The target is a C-type lectin domain-containing protein from a placental mammal (Boreoeutheria), and the sequence here may be just one domain of it. Its binding site is mostly loops, with a few strand residues, and mixes aromatic, acidic and basic side chains.

Target sequence: MHDGNQLKKDCETVELTDSITGRKLHRISSECLEAACPESWIGFQRKCFYFSDDFKNWTFSQRFCDSHGADLVQVETIKELNFLLRYKGPYDHWIGLSRELGQPWKLINGTEWSNCFPIRGGGECAYLNDKGASSARHYTERKWICSKPDMYVQ

Starting minibinder, 84 residues: GAIEKFKQEMQQNRKEKEEAKNNPQAINQLMKKMNHQRRQFLQQMRQQKKQGGIDDDEAFAQYLRQQLGDLDDDDENLIQEIIQ

Predicted structure:
């Protein structure tokens, strides 16, 4: 454990006070803005995304994301979907939507997903192909995408 | 043809995957090869559908199911992607 460590030092917000109004303002240093996401993670819309190099089943993929303070990406908007489809390249990638067969799709926390886009196929776990979302059995192996809020989102 | 070649590739890949299961680098390389083979097959089948003037997606999908034989979920997903 590294107390008061060097990584924390570069990302503190600075409190400023407007001399006219007396209001307090927060400003984030330019260094913190440049380091909004960990190395090898890709920033988009105040989230950080990790695209794996390995192929693993869905359960392993979620456990990997969890160990990095993230989840398999829970795609909530069409903008996010389109970004992921463009960025992932030619491989299928697991995402953070699952179901018991015959039941609605659920987020990682177990709440029902909004159904903002179709998920094809008859599988229990969702993934992205080149054209959108499909599904497969949890034990099949694919690359995966983790997401978490960037460090400036609290 | 292309379908029989693809079936043979998938059978060989299952054998290679079992042989390589204790070697992560070999598994990653095999998965990349399998993805390439699947993408190539997808392109070949889309081309065959267009050249044959086959506009009925479900008829073509059923043809592929009959030709490929024992399908797993990934094979069915590939067929759906071909006719998208």
């Amino acid at each position: 454990m590294h107390d008061g460590n060097q990584l924390k030092k570069d990302c503190e917000t600075v409190e400023l006070t407007d001399s006219i109004t007396g209001r307090k303002l927060h400003r984030i240093s330019s260094e913190c803005l440049e380091a909004a996401c960990p190395e090898s993670w890709i920033g988009f819309q105040r989230k950080c995304f990790y695209f794996s190099d390995d192929f693993k089943n869905w359960t392993f993929s979620q456990r990997f994301c969890d160990s990095h303070g993230a989840d398999l990406v829970q795609v909530e908007t069409i903008k996010e979907l389109n970004f992921l489809l463009r960025y992932k390249g030619p491989y299928d990638h697991w995402i953070g939507l699952s179901r018991e067969l015959g039941q609605p799709w659920k987020l990682i926390n177990g709440t029902e997903w909004s159904n903002c886009f179709p998920i094809r196929g008859g599988g229990e776990c969702a993934y992205l192909n080149d054209k959108g979302a499909s599904s497969a059995r949890h034990y099949t192996e694919r690359k995966w995408i983790c997401s978490k809020p960037d460090m400036y989102v609290q | 043809g292309a379908i029989e070649k693809f079936k043979q590739e998938m059978q060989q890949n299952r054998k290679e995957k079992e042989e390589a299961k204790n070697n992560p680098q070999a598994i990653n390389q095999l998965m990349k090869k399998m993805n390439h083979q699947r993408r190539q097959f997808l392109q070949q089948m889309r081309q065959q559908k267009k050249q044959g003037g086959i506009d009925d997606d479900e008829a073509f999908a059923q043809y592929l199911r009959q030709q490929l034989g024992d399908l797993d979920d990934d094979d069915e997903n590939l067929i759906q992607e071909i006719i998208q």

The binder's helix 2 faces target F55, Y91 and D130, while its helix 4 faces target Y127, R137 and R142. All structures and binding changes here are computed, reflecting a model's assessment of each interface rather than any measurement. Each mutant is made from, and compared with, the best design so far, and edits always refer to binder residues.

## Mutant 1: I27H

Q: Binder I27, in helix 2, has no steady contact with the target. What does I27H do?

A: The mutant is predicted to bind far better, and the edit is kept. H27 hydrogen bonds to target E141, so the gain likely comes from offering that carboxylate a polar partner, which isoleucine cannot be.

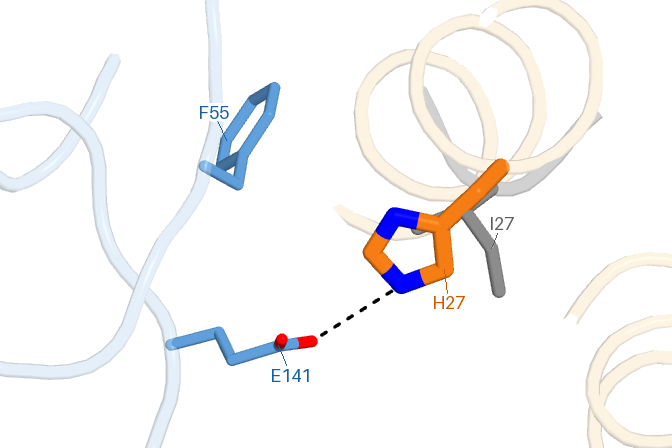
I27H near target F55 and E141, with the old side chain gray, the new one orange and target residues blue. Here and below, any dashes link polar atoms that lie close in one sampled model; the discussion ignores those that don't recur across predictions.

## Mutant 2: N77S

Q: Binder N77, in helix 4, grazes target Y127, S135, A136 and R142. How does N77S fare?

A: It is predicted to bind far worse and is dropped. The binder shifts, leaving S77 just brushing target H138. Asparagine's light contacts may help position the helix.

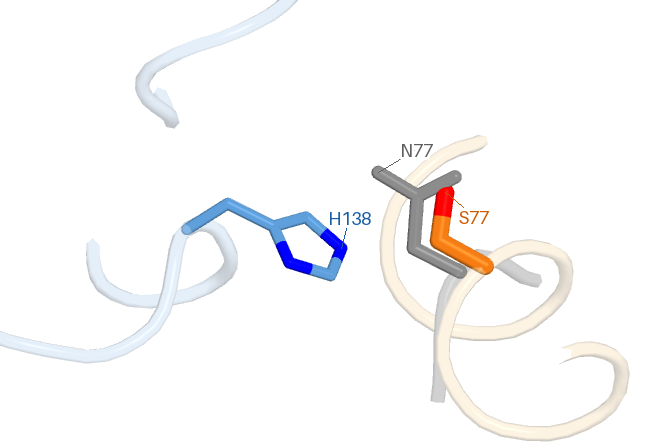
N77S near target H138, with the old binder laid onto the new pose.

## Mutant 3: M31V

Q: Binder M31, in helix 2, rests against target F55. What follows from M31V?

A: Predicted binding is far worse, so M31 stays. The model cannot place the binder reliably. Valine is also hydrophobic, but its short, branched side chain probably lacks methionine's reach toward the ring.

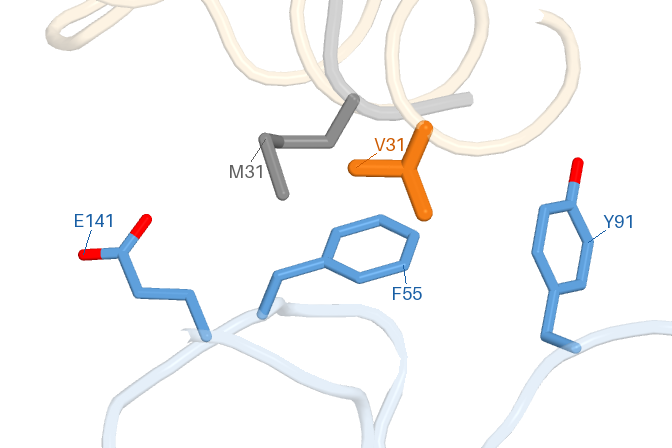
M31V with target F55, Y91 and E141.

## Mutant 4: N77Y

Q: N77Y puts an aromatic ring where asparagine skims target Y127, S135, A136 and R142. What happens?

A: This mutant is predicted to bind far worse, with no dependable pose, and N77 remains. Both a smaller and a larger residue lose, suggesting a spot that suits asparagine's size and shape.

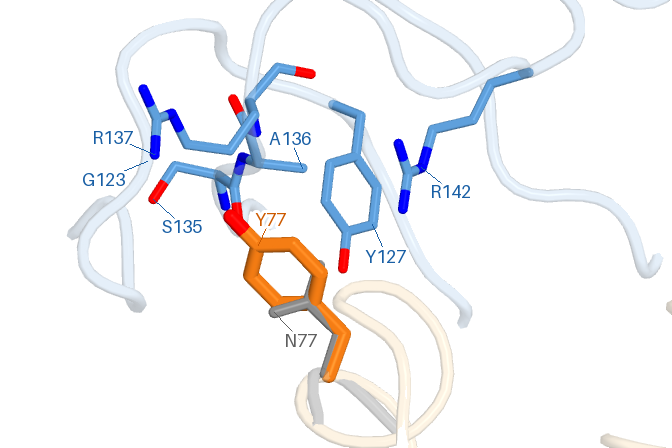
N77Y laid onto the earlier pose, near target Y127, S135, A136 and R142.

## Mutant 5: K32E

Q: Binder K32, in helix 2, lies against target F55 and Y91. What does reversing its charge with K32E do?

A: The mutant is predicted to bind better and becomes the best design so far. E32 still lies against target F55, hydrogen bonds to Y91 and forms a salt bridge with K143. Elsewhere, binder Q84 gains hydrogen bonds to target N129 and, through its own backbone, K131. These bonds may contribute, though this comparison cannot show that any is required.

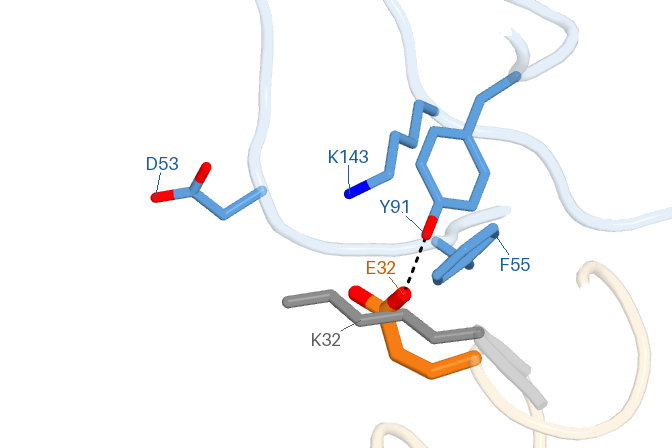
K32E with target D53, F55, Y91 and K143.

## Mutant 6: D74S

Q: Binder D74, in helix 4, touches target T140 and forms a salt bridge with R142. How does D74S compare?

A: It is predicted to bind far worse and is set aside. No reliable pose emerges. Serine is uncharged, so losing the pairing with target R142 is a likely cause.

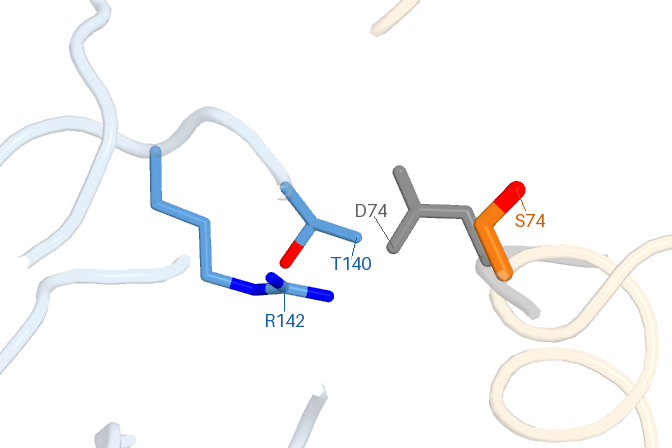
D74S laid onto the earlier pose, near target T140 and R142.

## Mutant 7: E32W+L42S

Q: Binder E32 engages target F55, Y91 and K143, while binder L42, also in helix 2, grazes target D130. What does E32W+L42S do?

A: The pair is predicted to bind far worse, with no trustworthy placement, and neither edit is kept. Tryptophan may be too bulky, but its effect cannot be separated from the serine's.

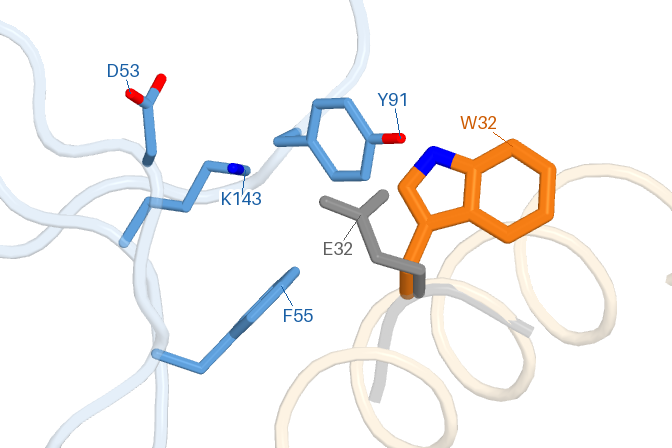
E32W laid onto the earlier pose, near target F55, Y91 and K143.

## Mutant 8: E32Q+R39K

Q: Binder E32 bonds to target Y91 and K143, and binder R39, in helix 2, leans on target P90. How does E32Q+R39K fare?

A: Although both edits are conservative, the mutant is predicted to bind far worse and is dropped. Q32 retains only target F55, and K39 scarcely reaches target P90. Either loss could be responsible.

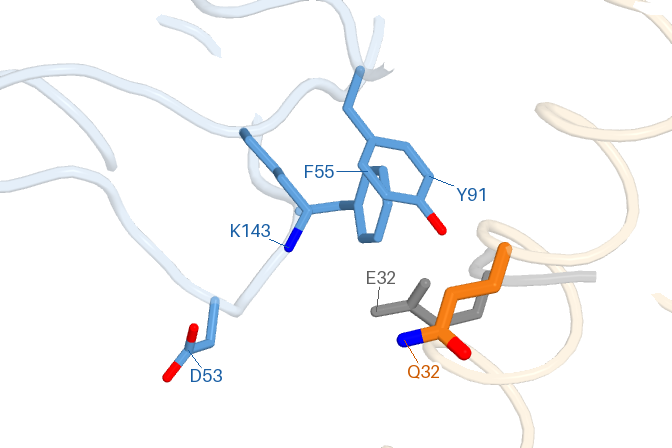
E32Q with target D53, F55, Y91 and K143.

## Mutant 9: E32L

Q: E32L puts a hydrocarbon where glutamate contacts target F55, Y91 and K143. What is the result?

A: The mutant is predicted to bind about equally well, and E32 stays. L32 nestles against target F55 and Y91. Hydrophobic contact with both rings may offset the lost polar bonds, so the salt bridge appears dispensable.

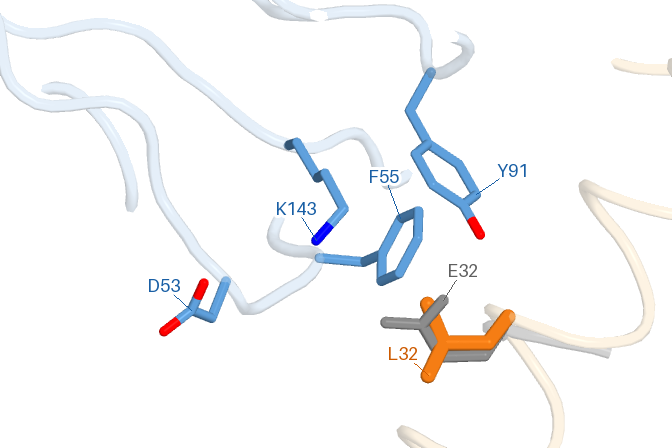
E32L with target D53, F55, Y91 and K143.

## Mutant 10: E32M

Q: What about E32M, which replaces the same glutamate, beside target F55, Y91 and K143, with a flexible hydrophobic chain?

A: Predicted binding is far worse, and the edit is discarded. M32 touches only target F55, and binder Q84 loses its backbone hydrogen bond to target K131. Glutamate and leucine both reach target Y91, which may matter, although lysine does too, so that contact cannot explain the whole ranking.

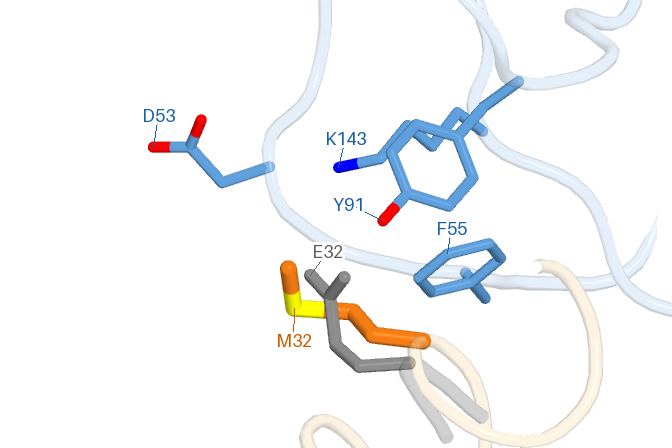
E32M with target D53, F55, Y91 and K143.

## Mutant 11: D73K

Q: Binder D73, in helix 4, lies along target R137, forms a salt bridge with it and hydrogen bonds to Y139. What does D73K do?

A: The mutant is predicted to bind far worse, so D73 stays. The pose is uncertain, but lysine probably turns attraction to target R137 into repulsion.

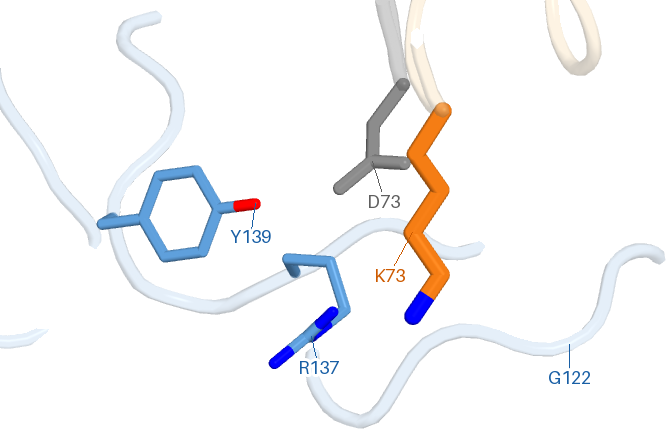
D73K laid onto the earlier pose, near target R137 and Y139.

## Mutant 12: M31R+R39Y

Q: Binder M31 now touches target F55 and E141, and binder R39 rests on target P90. How does M31R+R39Y compare?

A: It is predicted to bind far worse, and both edits are dropped. Arginine could in principle pair with target E141, yet no convincing pose forms. The blame cannot be assigned to one edit.

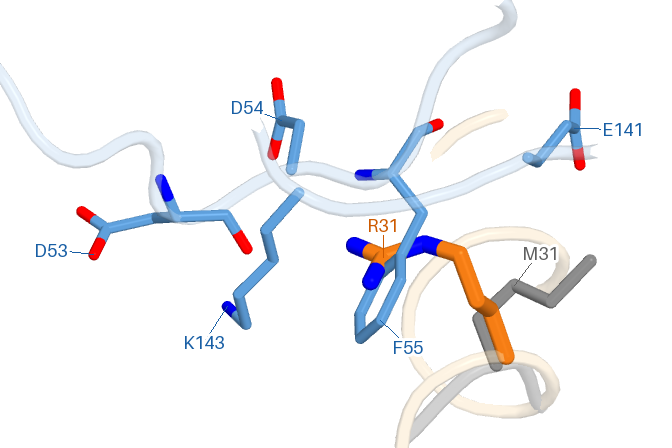
M31R laid onto the earlier pose, near target F55, E141 and K143.

## Mutant 13: M31D

Q: M31D places a short acid where methionine meets target F55 and E141. What follows?

A: Binding is predicted to be far worse, with no settled pose, and M31 remains. Aspartate likely gives up hydrophobic contact with target F55 while bringing negative charge near E141.

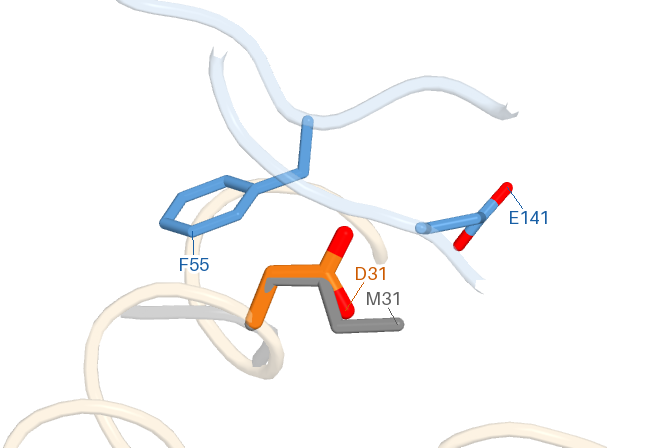
M31D laid onto the earlier pose, near target F55 and E141.

## Mutant 14: D73F

Q: Binder D73 bonds to target R137 and Y139, both of which could stack with a ring. How does D73F fare?

A: The mutant is predicted to bind far worse and is rejected. The model finds no secure placement, suggesting that a bulky ring cannot stand in for the small, polar aspartate.

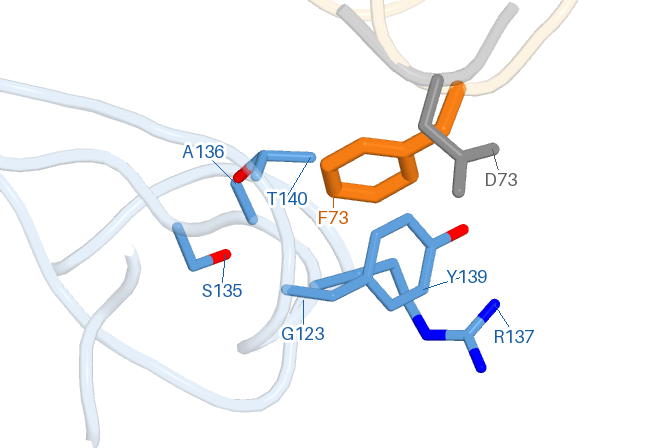
D73F laid onto the earlier pose, near target R137, Y139 and T140.

## Mutant 15: N35L

Q: Binder N35, in helix 2, sits against target F55 and Y91. What does N35L do?

A: It is predicted to bind far worse and is not kept. L35 touches the same rings, but binder E32 loses its bonds to target Y91 and K143, and binder Q84 its backbone bond to target K131. Leucine's shape may subtly change how the binder sits.

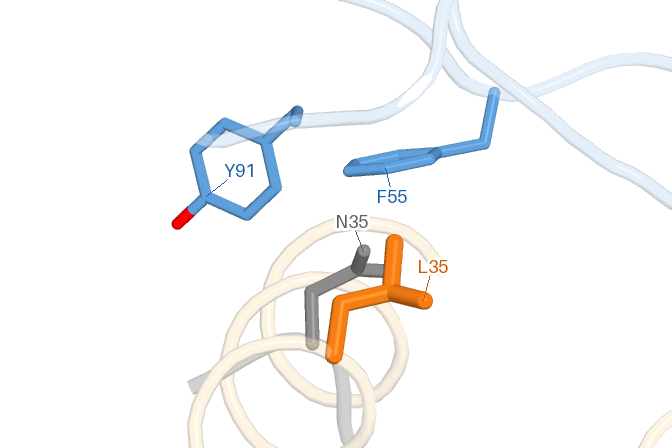
N35L with target F55 and Y91.

## Mutant 16: M31K

Q: M31K puts a long, positive side chain where methionine touches target F55 and E141. What happens?

A: This mutant is predicted to bind far worse and has no reliable pose, so M31 stays. Valine, aspartate and lysine each lose alone, which suggests the position needs both length and hydrophobicity.

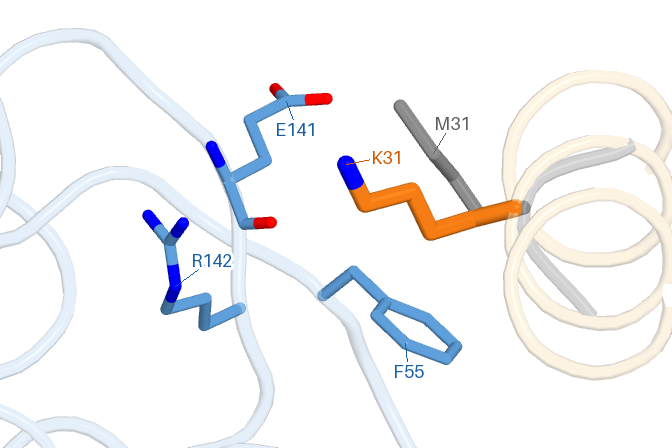
M31K laid onto the earlier pose, near target F55, E141 and R142.

## Mutant 17: N35F+L42K

Q: Binder N35 contacts target F55 and Y91, and binder L42 only brushes target D130. How does N35F+L42K compare?

A: The pair is predicted to bind better and becomes the best design so far. F35 lies across target P90, Y91 and D92, and K42 forms a salt bridge with target D130. Binder N28 gains a hydrogen bond to the backbone of target F55, and binder H36 now touches and hydrogen bonds to target Y91. The flat ring may fit this loop as leucine does not, and lysine complements the acid, but neither edit can be credited alone.

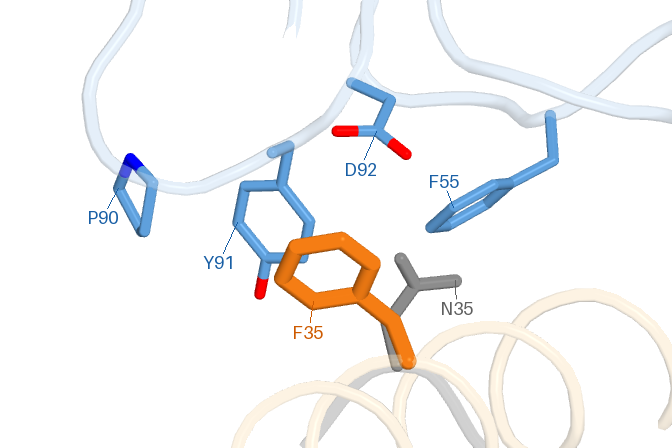
N35F with target F55, P90, Y91 and D92.

## Mutant 18: D73P

Q: Binder D73 now rests against target R137 and hydrogen bonds to Y139. What does D73P do?

A: The mutant is predicted to bind worse, and D73 remains. P73 touches both target residues but makes no hydrogen bond. Binder E32 also loses its bonds to target Y91 and K143, and binder R39 leaves target P90. Proline may nudge helix 4 enough to disturb the rest of the interface.

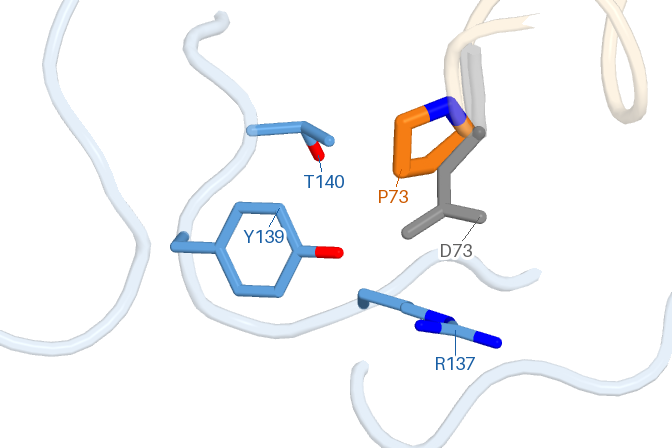
D73P with target R137, Y139 and T140.

## Mutant 19: M31E+E81A

Q: Binder M31 leans on target F55. Binder E81, in helix 4, touches and hydrogen bonds to target Y127 and N129, close to the like charges of D92 and D130. How does M31E+E81A fare?

A: It is predicted to bind far worse and is dropped. E31 still meets target F55 but sits near acidic E141, and A81 hardly reaches target N129. Binder H27 gains packing against target E141, while binder N77 loses target A136. New repulsion and lost hydrogen bonds are both plausible causes.

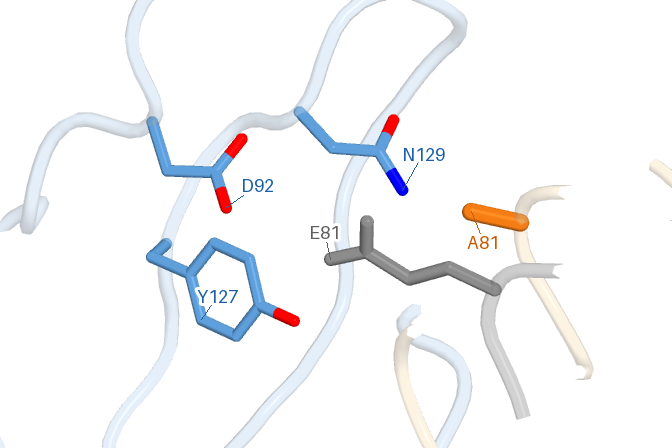
E81A with target D92, Y127 and N129.

## The resulting design

The best design overall is mutant 17, which carries I27H+K32E+N35F+L42K. It is predicted to bind far better than the start, with a confidently modelled interface.

Final sequence: GAIEKFKQEMQQNRKEKEEAKNNPQAHNQLMEKMFHQRRQFKQQMRQQKKQGGIDDDEAFAQYLRQQLGDLDDDDENLIQEIIQ

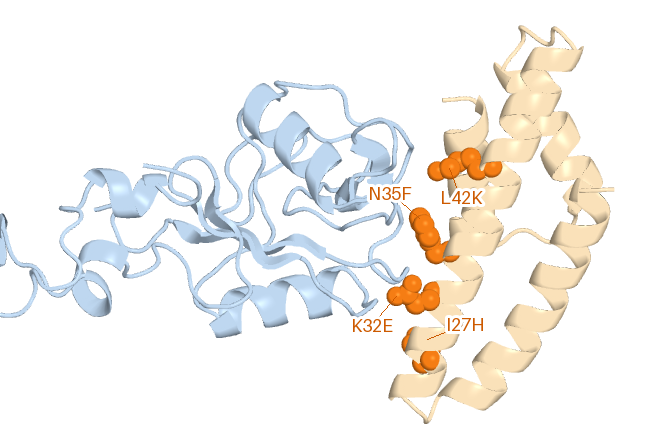
The final complex, with the target pale blue, the binder pale orange and side chains that differ from the start as orange spheres.

## What this target wants

On binder helix 2, the predictions favor hydrophobic contact flanked by polar partners. That means methionine at 31 against target F55, a hydrogen bonding histidine at 27 for target E141, and glutamate or leucine at 32 reaching target F55 and Y91. They also favor, as a pair, phenylalanine at 35 over target P90, Y91 and D92 and lysine at 42 beside target D130.

On helix 4, they favor aspartates at 73 and 74, facing target R137 and R142, and asparagine at 77. Glutamate at 81 may be worth keeping for its hydrogen bonds, though its role is not isolated.

The predictions argue against shortening or charging position 31, placing methionine at 32 or leucine at 35, resizing position 77, or replacing either aspartate at 73 or 74.